Student: The target is a DUF2577 family protein from Paenibacillus: MIRELGRNDFDRFELATITSITPTRVKVDNMKIELDAFDLIFAEQLTTHKRKVTLGGDTKTEMTIDSPLEVGDRVIVVSTNGGQTYVVLDRAVTL

The starting binder is a nanobody: QVQLQESGGGLVQAGGSLRLSCAASGNISSRYNAGWYRQAPGKERELVAGIRVNGNPYYADSVKGRFTISRDNAKNTVYLQMNSLKPEDTAVYYCAVRVFAPGSNILSYDYWGQGTQVTVSS

Where do they meet?

Tutor: On target strands and loops that include Asp36, Phe38, Asp39 and Gln84. Binder Asn33, Leu47, Arg52 and Tyr58 gather around target Phe38, while binder Arg98 pairs with both aspartates. Numbering runs sequentially along each chain, without an antibody scheme. All structures and outcomes here are computed, not measured.

Student: What does A34G do?

Tutor: Binder Ala34, in CDR1, only grazes target Phe38. With glycine the modelled interface deteriorates sharply, and no reliable pose emerges. So faint a contact hardly explains that; the methyl group may support the binder's own shape.

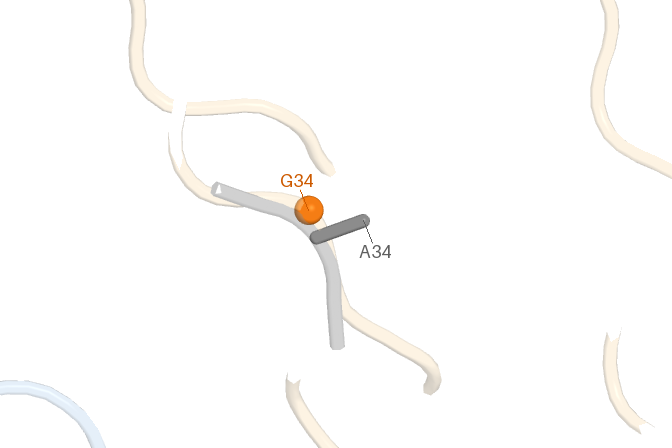
A34G, with no target residue near enough to draw; close-ups show old side chains in gray, new ones in orange and target residues in blue. Here and below, any dashes link polar atoms that lie close in one sampled model; a bond that most other predictions lack is treated as absent in the text.

Student: And Y58A?

Tutor: Tyr58 in CDR2 rests against target Phe38. The modelled interface is essentially unchanged. Alanine still reaches Phe38, so the ring seems dispensable. The starting sequence remains the working design.

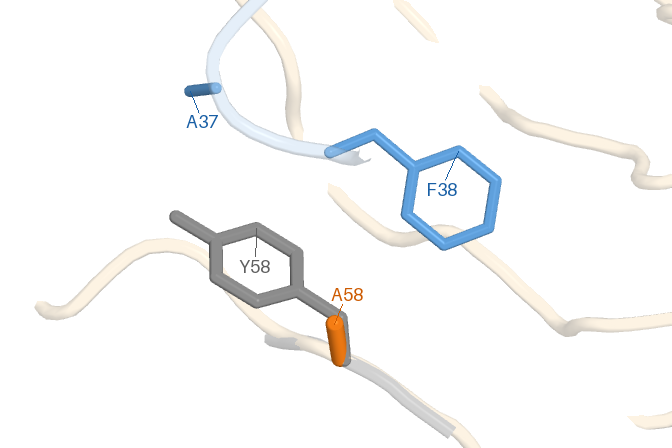
Y58A beside target Ala37 and Phe38.

Student: What about S108K?

Tutor: Ser108 in CDR3 brushes target Lys32 and Ile33. The modelled interface deteriorates, leaving the binder's placement uncertain. A long, positive side chain may be unwelcome near that target lysine.

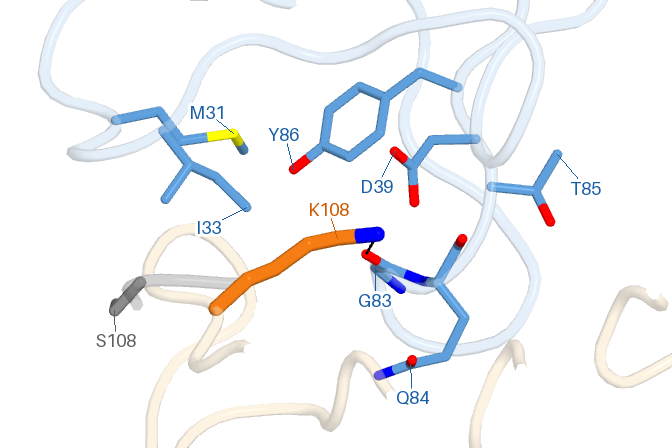
S108K with target residues including Met31, Ile33 and Tyr86.

Student: How does A34I+R98Y+N105Y fare?

Tutor: Besides binder Ala34, this changes two CDR3 residues: Arg98, salt-bridged to target Asp36 and Asp39, and Asn105, which hydrogen-bonds to target Asp9 and touches Gly82. The modelled interface deteriorates badly, with no dependable pose. Losing the charge pairing is a plausible cause, though the substitutions cannot be separated.

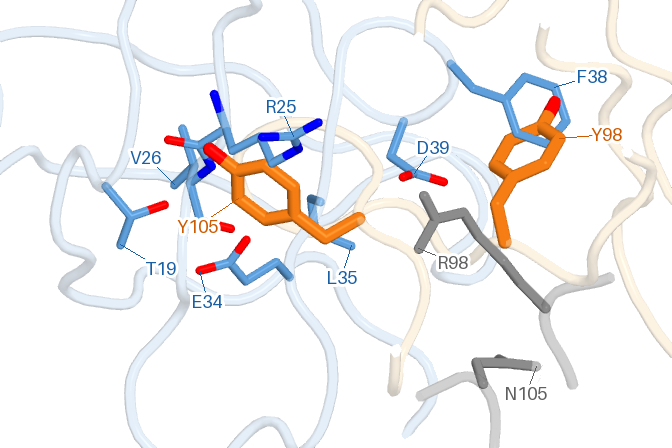
N105Y and R98Y laid onto the earlier pose, with target residues including Glu34, Phe38 and Asp39.

Student: What happens with R52Q?

Tutor: Arg52 in CDR2 lies against target Phe38 and Gln84 and hydrogen-bonds to the Phe38 backbone. The modelled interface holds about level. Glutamine keeps the packing and bonds to target Asn81 and Thr85 instead, apparently an even trade. It is not carried forward.

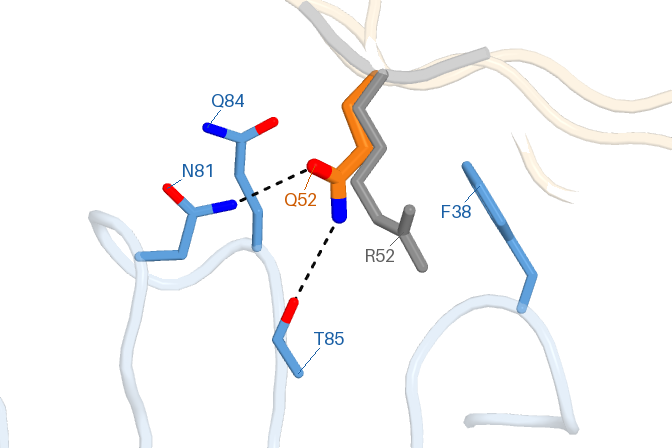
R52Q among target Phe38, Asn81, Gln84 and Thr85.

Student: And G50A+Y58H+A96S?

Tutor: In CDR2, Gly50 skims target Phe38 and Tyr58 leans on it; Ala96 in CDR3 has no consistent contact. The modelled interface improves, and this mutant becomes the working design. The pose shifts: binder Ala50, Ser96 and framework Tyr37 now meet Phe38, while His58 sits against target Ala37. Binder Arg31 gains a hydrogen bond to the target's Asn81 backbone, and binder Asn33 one to target Asp39, although binder Arg52, Arg98 and Asn105 each lose some packing. Small side chains may enclose the aromatic ring more snugly, but no single substitution can take the credit.

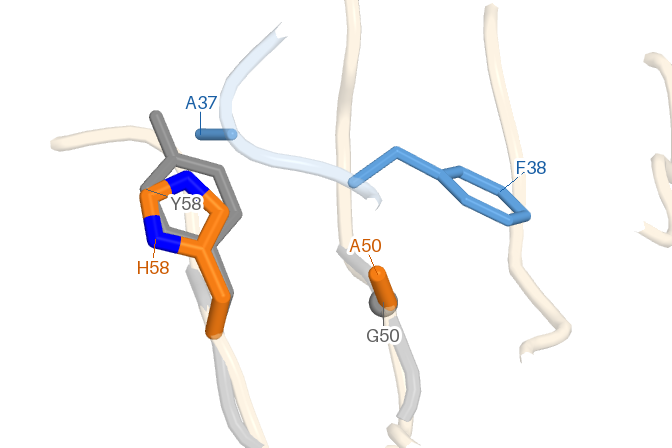
Y58H and G50A near target Ala37 and Phe38, with the old binder laid onto the new pose.

Student: What does F100L+S108E do?

Tutor: Phe100 in CDR3 spreads across target Met31, Ile33, Leu35, Asp39, Gln84 and Tyr86, and binder Ser108 now touches Met31. The modelled interface deteriorates. Leucine retains a backbone hydrogen bond to Gln84 but loses Met31 and Ile33; glutamate keeps Met31 and bonds to the target's Lys32 backbone. The broad ring probably covers this largely hydrophobic patch better, though the glutamate may also cost something.

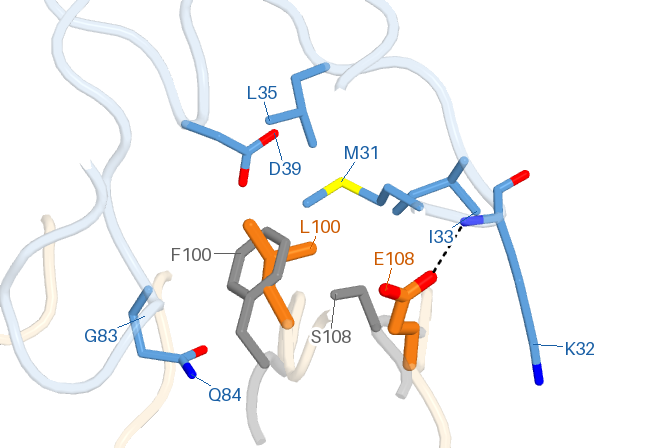
F100L+S108E with target residues including Met31, Lys32, Ile33 and Leu35.

Student: How about R98K+Y109T?

Tutor: Binder Arg98 bridges target Asp36 and Asp39 and lies against Phe38, while Tyr109 in CDR3 scarcely reaches target Ile33. Here the modelled interface deteriorates severely, and no convincing pose remains. Lysine preserves the charge, so arginine's forked, hydrogen-bonding tip may matter, or the tyrosine may brace the loop.

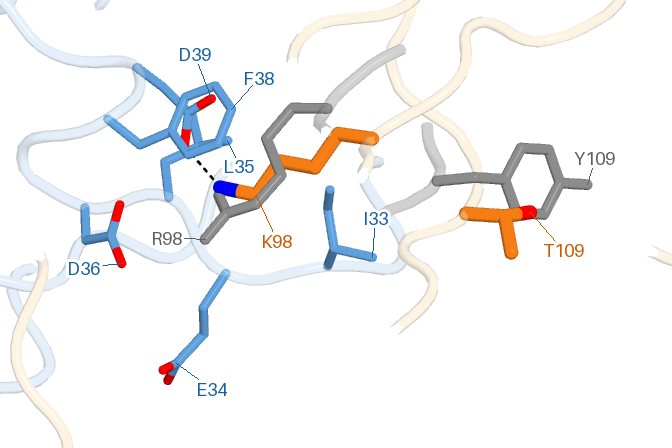
R98K+Y109T with target residues including Ile33, Asp36 and Asp39.

Student: And R31S+H58L?

Tutor: Arg31 in CDR1 bonds to the target's Asn81 backbone, and binder His58 contacts target Ala37. The modelled interface deteriorates greatly. Without a trustworthy pose, it is unclear whether the shorter serine or the branched leucine is responsible.

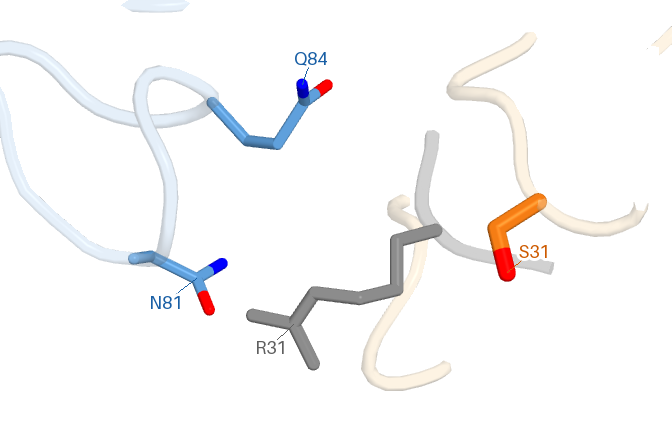
R31S near target Asn81 and Gln84.

Student: What comes of N33Y?

Tutor: Asn33 in CDR1 touches target Phe38 and hydrogen-bonds to Asp39 and the Gln84 backbone. The modelled interface deteriorates steeply, and the binder has no clear placement. Tyrosine is probably too large to reproduce those close polar contacts.

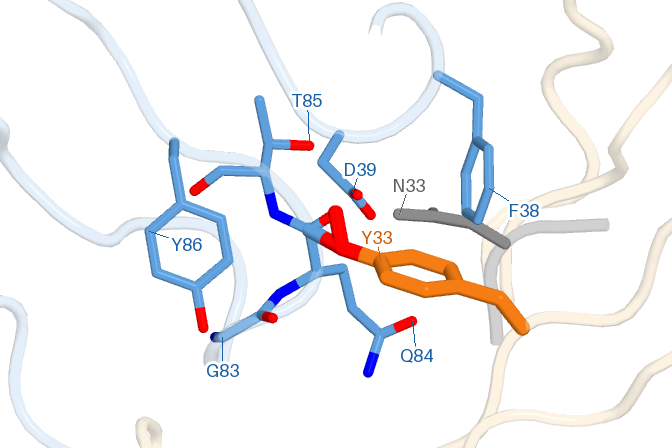
N33Y with target residues including Phe38, Asp39 and Gln84.

Student: What about A34S+G35Y+R52S?

Tutor: Ala34 and Gly35 in CDR1 both graze target Phe38, while binder Arg52 now bonds to the backbone of target Ala37 and Leu40. The modelled interface deteriorates drastically, with no reliable pose. Tyrosine might crowd Phe38, and a serine replacing arginine might fall short of the backbone, but neither effect is isolated.

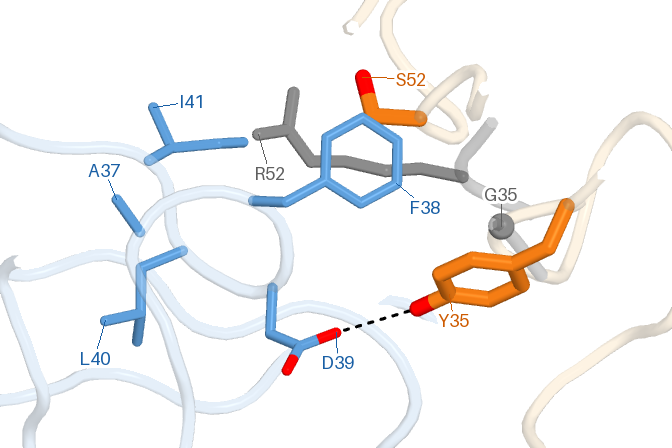
R52S and G35Y beside the target stretch from Ala37 to Ile41.

Student: And A34F+S96I+F100M?

Tutor: Binder Ala34 skims target Phe38, Ser96 rests on it, and Phe100 covers the patch around target Leu35. The modelled interface deteriorates. The new Phe34 and Ile96 touch Phe38 much as before, but Met100 misses target Met31 and Ile33. Binder Arg98 picks up Ile33, while the hydrogen bonds to target Asn81 and Asp39 from binder Arg31 and Asn33 disappear. Thinner coverage of the patch and added bulk near Phe38 could both contribute.

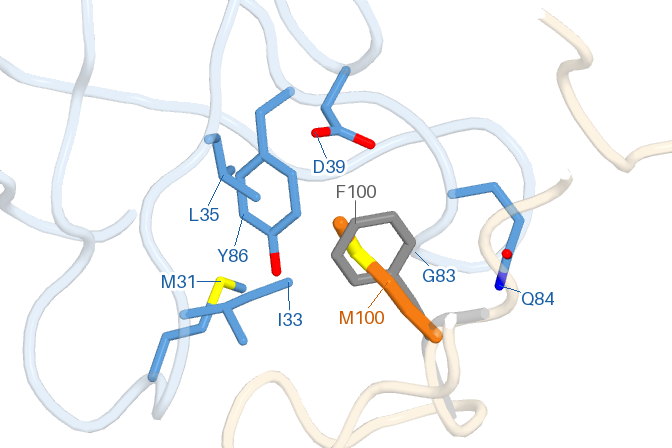
F100M with target residues including Met31, Ile33, Leu35 and Tyr86.

Student: What does N105L do?

Tutor: In this pose, binder Asn105 hydrogen-bonds to target Glu14 and touches Met31. The modelled interface improves, so leucine enters the working design. It lies against both residues, and neighbouring binder Ile106 gains contact with target Lys32. Nonpolar packing beside methionine seems worth more than the hydrogen bond, which water may readily replace.

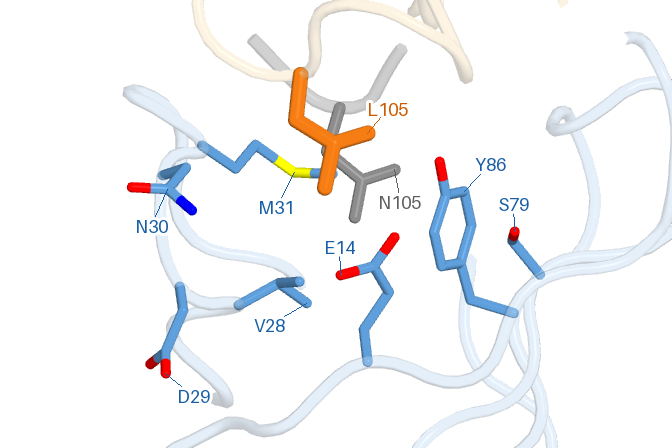
N105L with target residues including Glu14, Asn30 and Met31.

Student: And S96G?

Tutor: Binder Ser96 sits against target Phe38. Without that side chain, the modelled interface deteriorates sharply. Glycine hardly reaches the ring. Binder Arg52 gains target Ile41, but binder Tyr37 loses its packing against target Asp36, and binder Ile106 lets go of target Asn30 and Lys32. A small gap or a looser backbone may unsettle CDR3 more widely.

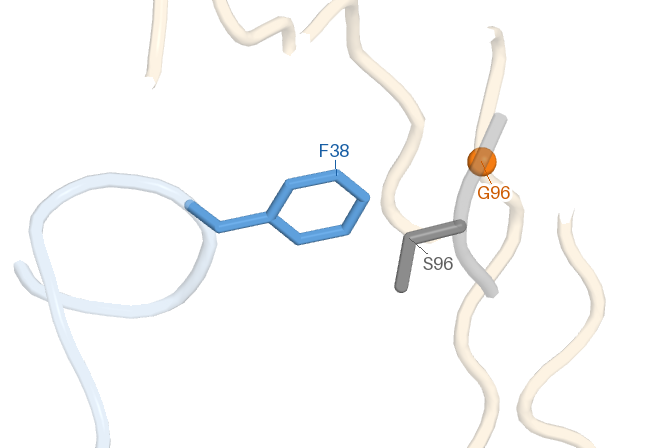
S96G beside target Phe38.

Student: How does A34V fare?

Tutor: Binder Ala34 still makes only glancing contact with target Phe38. The modelled interface deteriorates badly. Valine adds no real contact, binder Arg31 and Asn33 lose their bonds to target Asn81 and Asp39, and binder Val53 leaves target Gln84. Branching near the backbone may displace CDR1. Size alone is a poor explanation, since glycine also does badly and the mutant containing phenylalanine here suffers less.

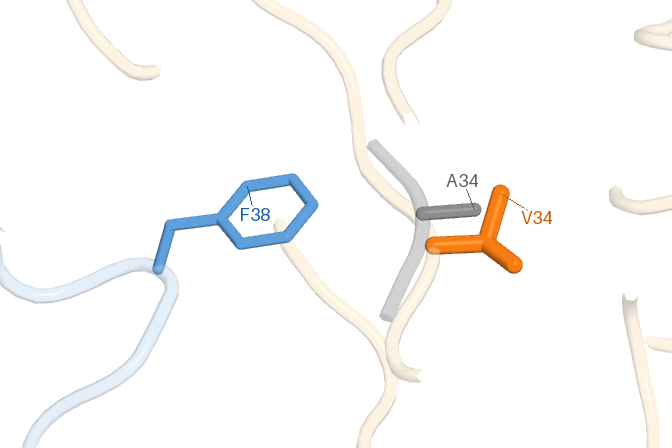
A34V beside target Phe38.

Student: What about A34S+G103A?

Tutor: Binder Ala34 brushes target Phe38, and Gly103 in CDR3 has no lasting contact. The modelled interface improves, and both substitutions join the working design. Ser34 still only grazes Phe38, while Ala103 just reaches target Arg12. Binder Tyr32 gains packing against target Gln84 and binder Arg98 regains a salt bridge with target Asp36, though the bond from binder Arg31 to target Asn81 goes. The benefit may come indirectly from loop positioning, through either substitution or both.

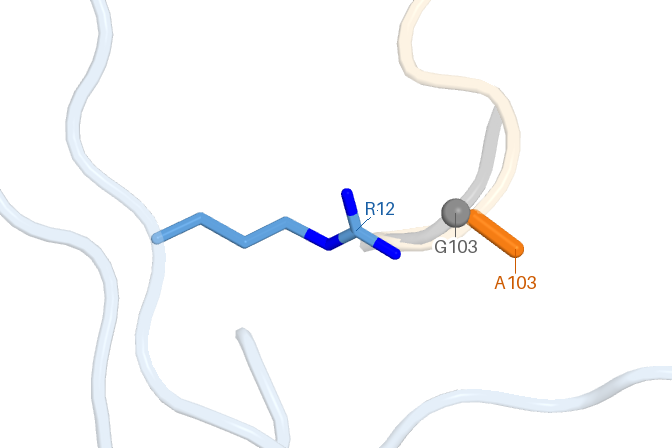
G103A beside target Arg12.

Student: And R52Y+R98K?

Tutor: Binder Arg52 bonds to the backbone of target Ala37 and Leu40, and binder Arg98 pairs with target Asp36 and Asp39. The modelled interface deteriorates severely, without a credible pose. Every mutant replacing Arg98 shares this fate, which suggests that it matters, although each carries other substitutions.

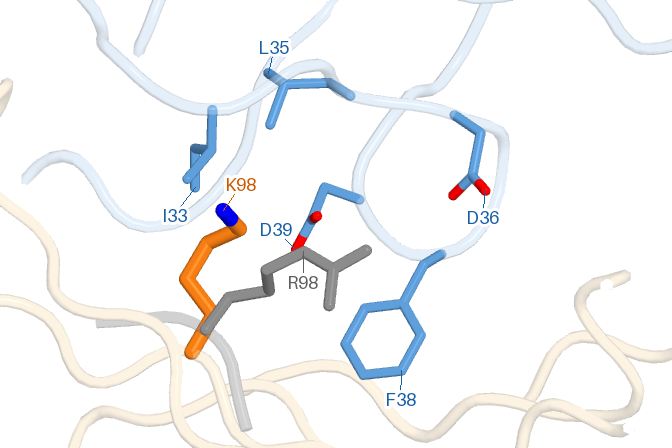
R98K laid onto the earlier pose, with target residues including Asp36, Phe38 and Asp39.

Student: What happens with I106S?

Tutor: Ile106 in CDR3 touches target Lys32 and forms a backbone-to-backbone hydrogen bond with target Asn30. The modelled interface stays much the same, and the working design keeps isoleucine. Serine loses the Lys32 contact but preserves the bond, so the side chain seems to contribute little.

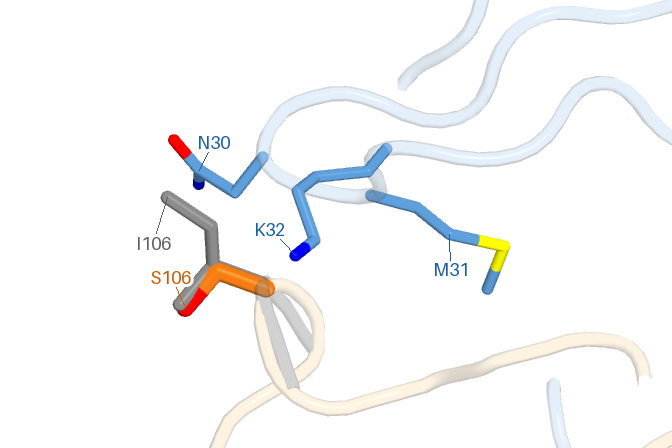
I106S near target Asn30, Met31 and Lys32.

Student: And Y32M+N33D?

Tutor: In CDR1, Tyr32 leans on target Gln84, while Asn33 touches target Phe38 and bonds to Asp39 and the Gln84 backbone. The modelled interface deteriorates greatly, leaving no dependable pose. Aspartate lacks asparagine's hydrogen-bond donor and would plausibly repel Asp39, though losing the tyrosine may contribute.

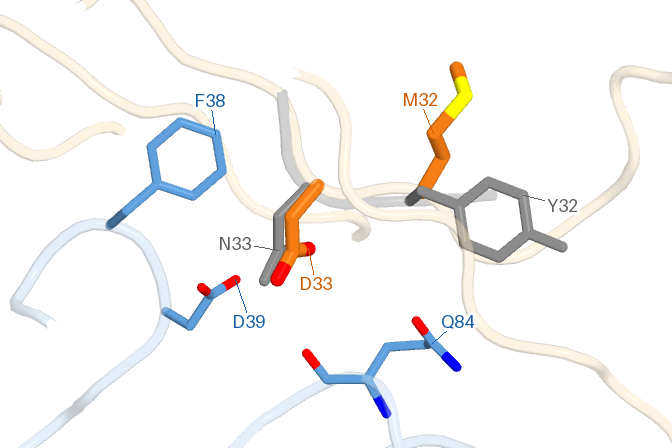
Y32M+N33D laid onto the earlier pose, near target Phe38, Asp39 and Gln84.

Student: Which design comes out best overall?

Tutor: The one carrying A34S+G50A+Y58H+A96S+G103A+N105L. Its modelled interface improves greatly on the starting one and is predicted with confidence. Its sequence is: QVQLQESGGGLVQAGGSLRLSCAASGNISSRYNSGWYRQAPGKERELVAAIRVNGNPHYADSVKGRFTISRDNAKNTVYLQMNSLKPEDTAVYYCSVRVFAPASLILSYDYWGQGTQVTVSS

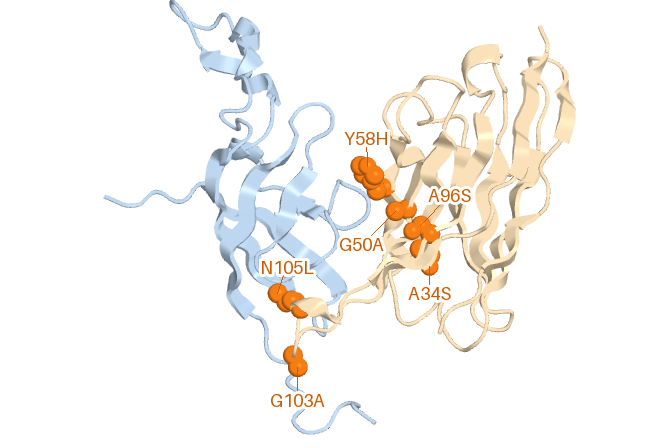
The whole final complex, with the target in pale blue, the binder in pale orange and side chains that differ from the start as orange spheres.

Student: So what does this target want from a binder?

Tutor: The predictions favor a close enclosure for target Phe38, built from the binder's small Ala50 and Ser96 together with framework Tyr37 and Leu47. Beside it, target Asp36 and Asp39 appear best served by arginine at binder position 98, with a compact, neutral asparagine at 33 also bonding to Asp39. The patch around target Met31 favors hydrophobic side chains: phenylalanine at binder position 100 and leucine at 105.

Binder positions 52, 58 and 106 each tolerate a single substitution, though for 52 and 58 that evidence predates the pose shift. Position 34 is sensitive despite its faint contact, and does best with alanine, or with serine alongside G103A. The predictions argue against glycine or valine at 34, glycine at 96, tyrosine at 33 and lysine at 108. Less directly, they also discourage an acidic residue at 33 and any replacement of binder Arg98 or Phe100.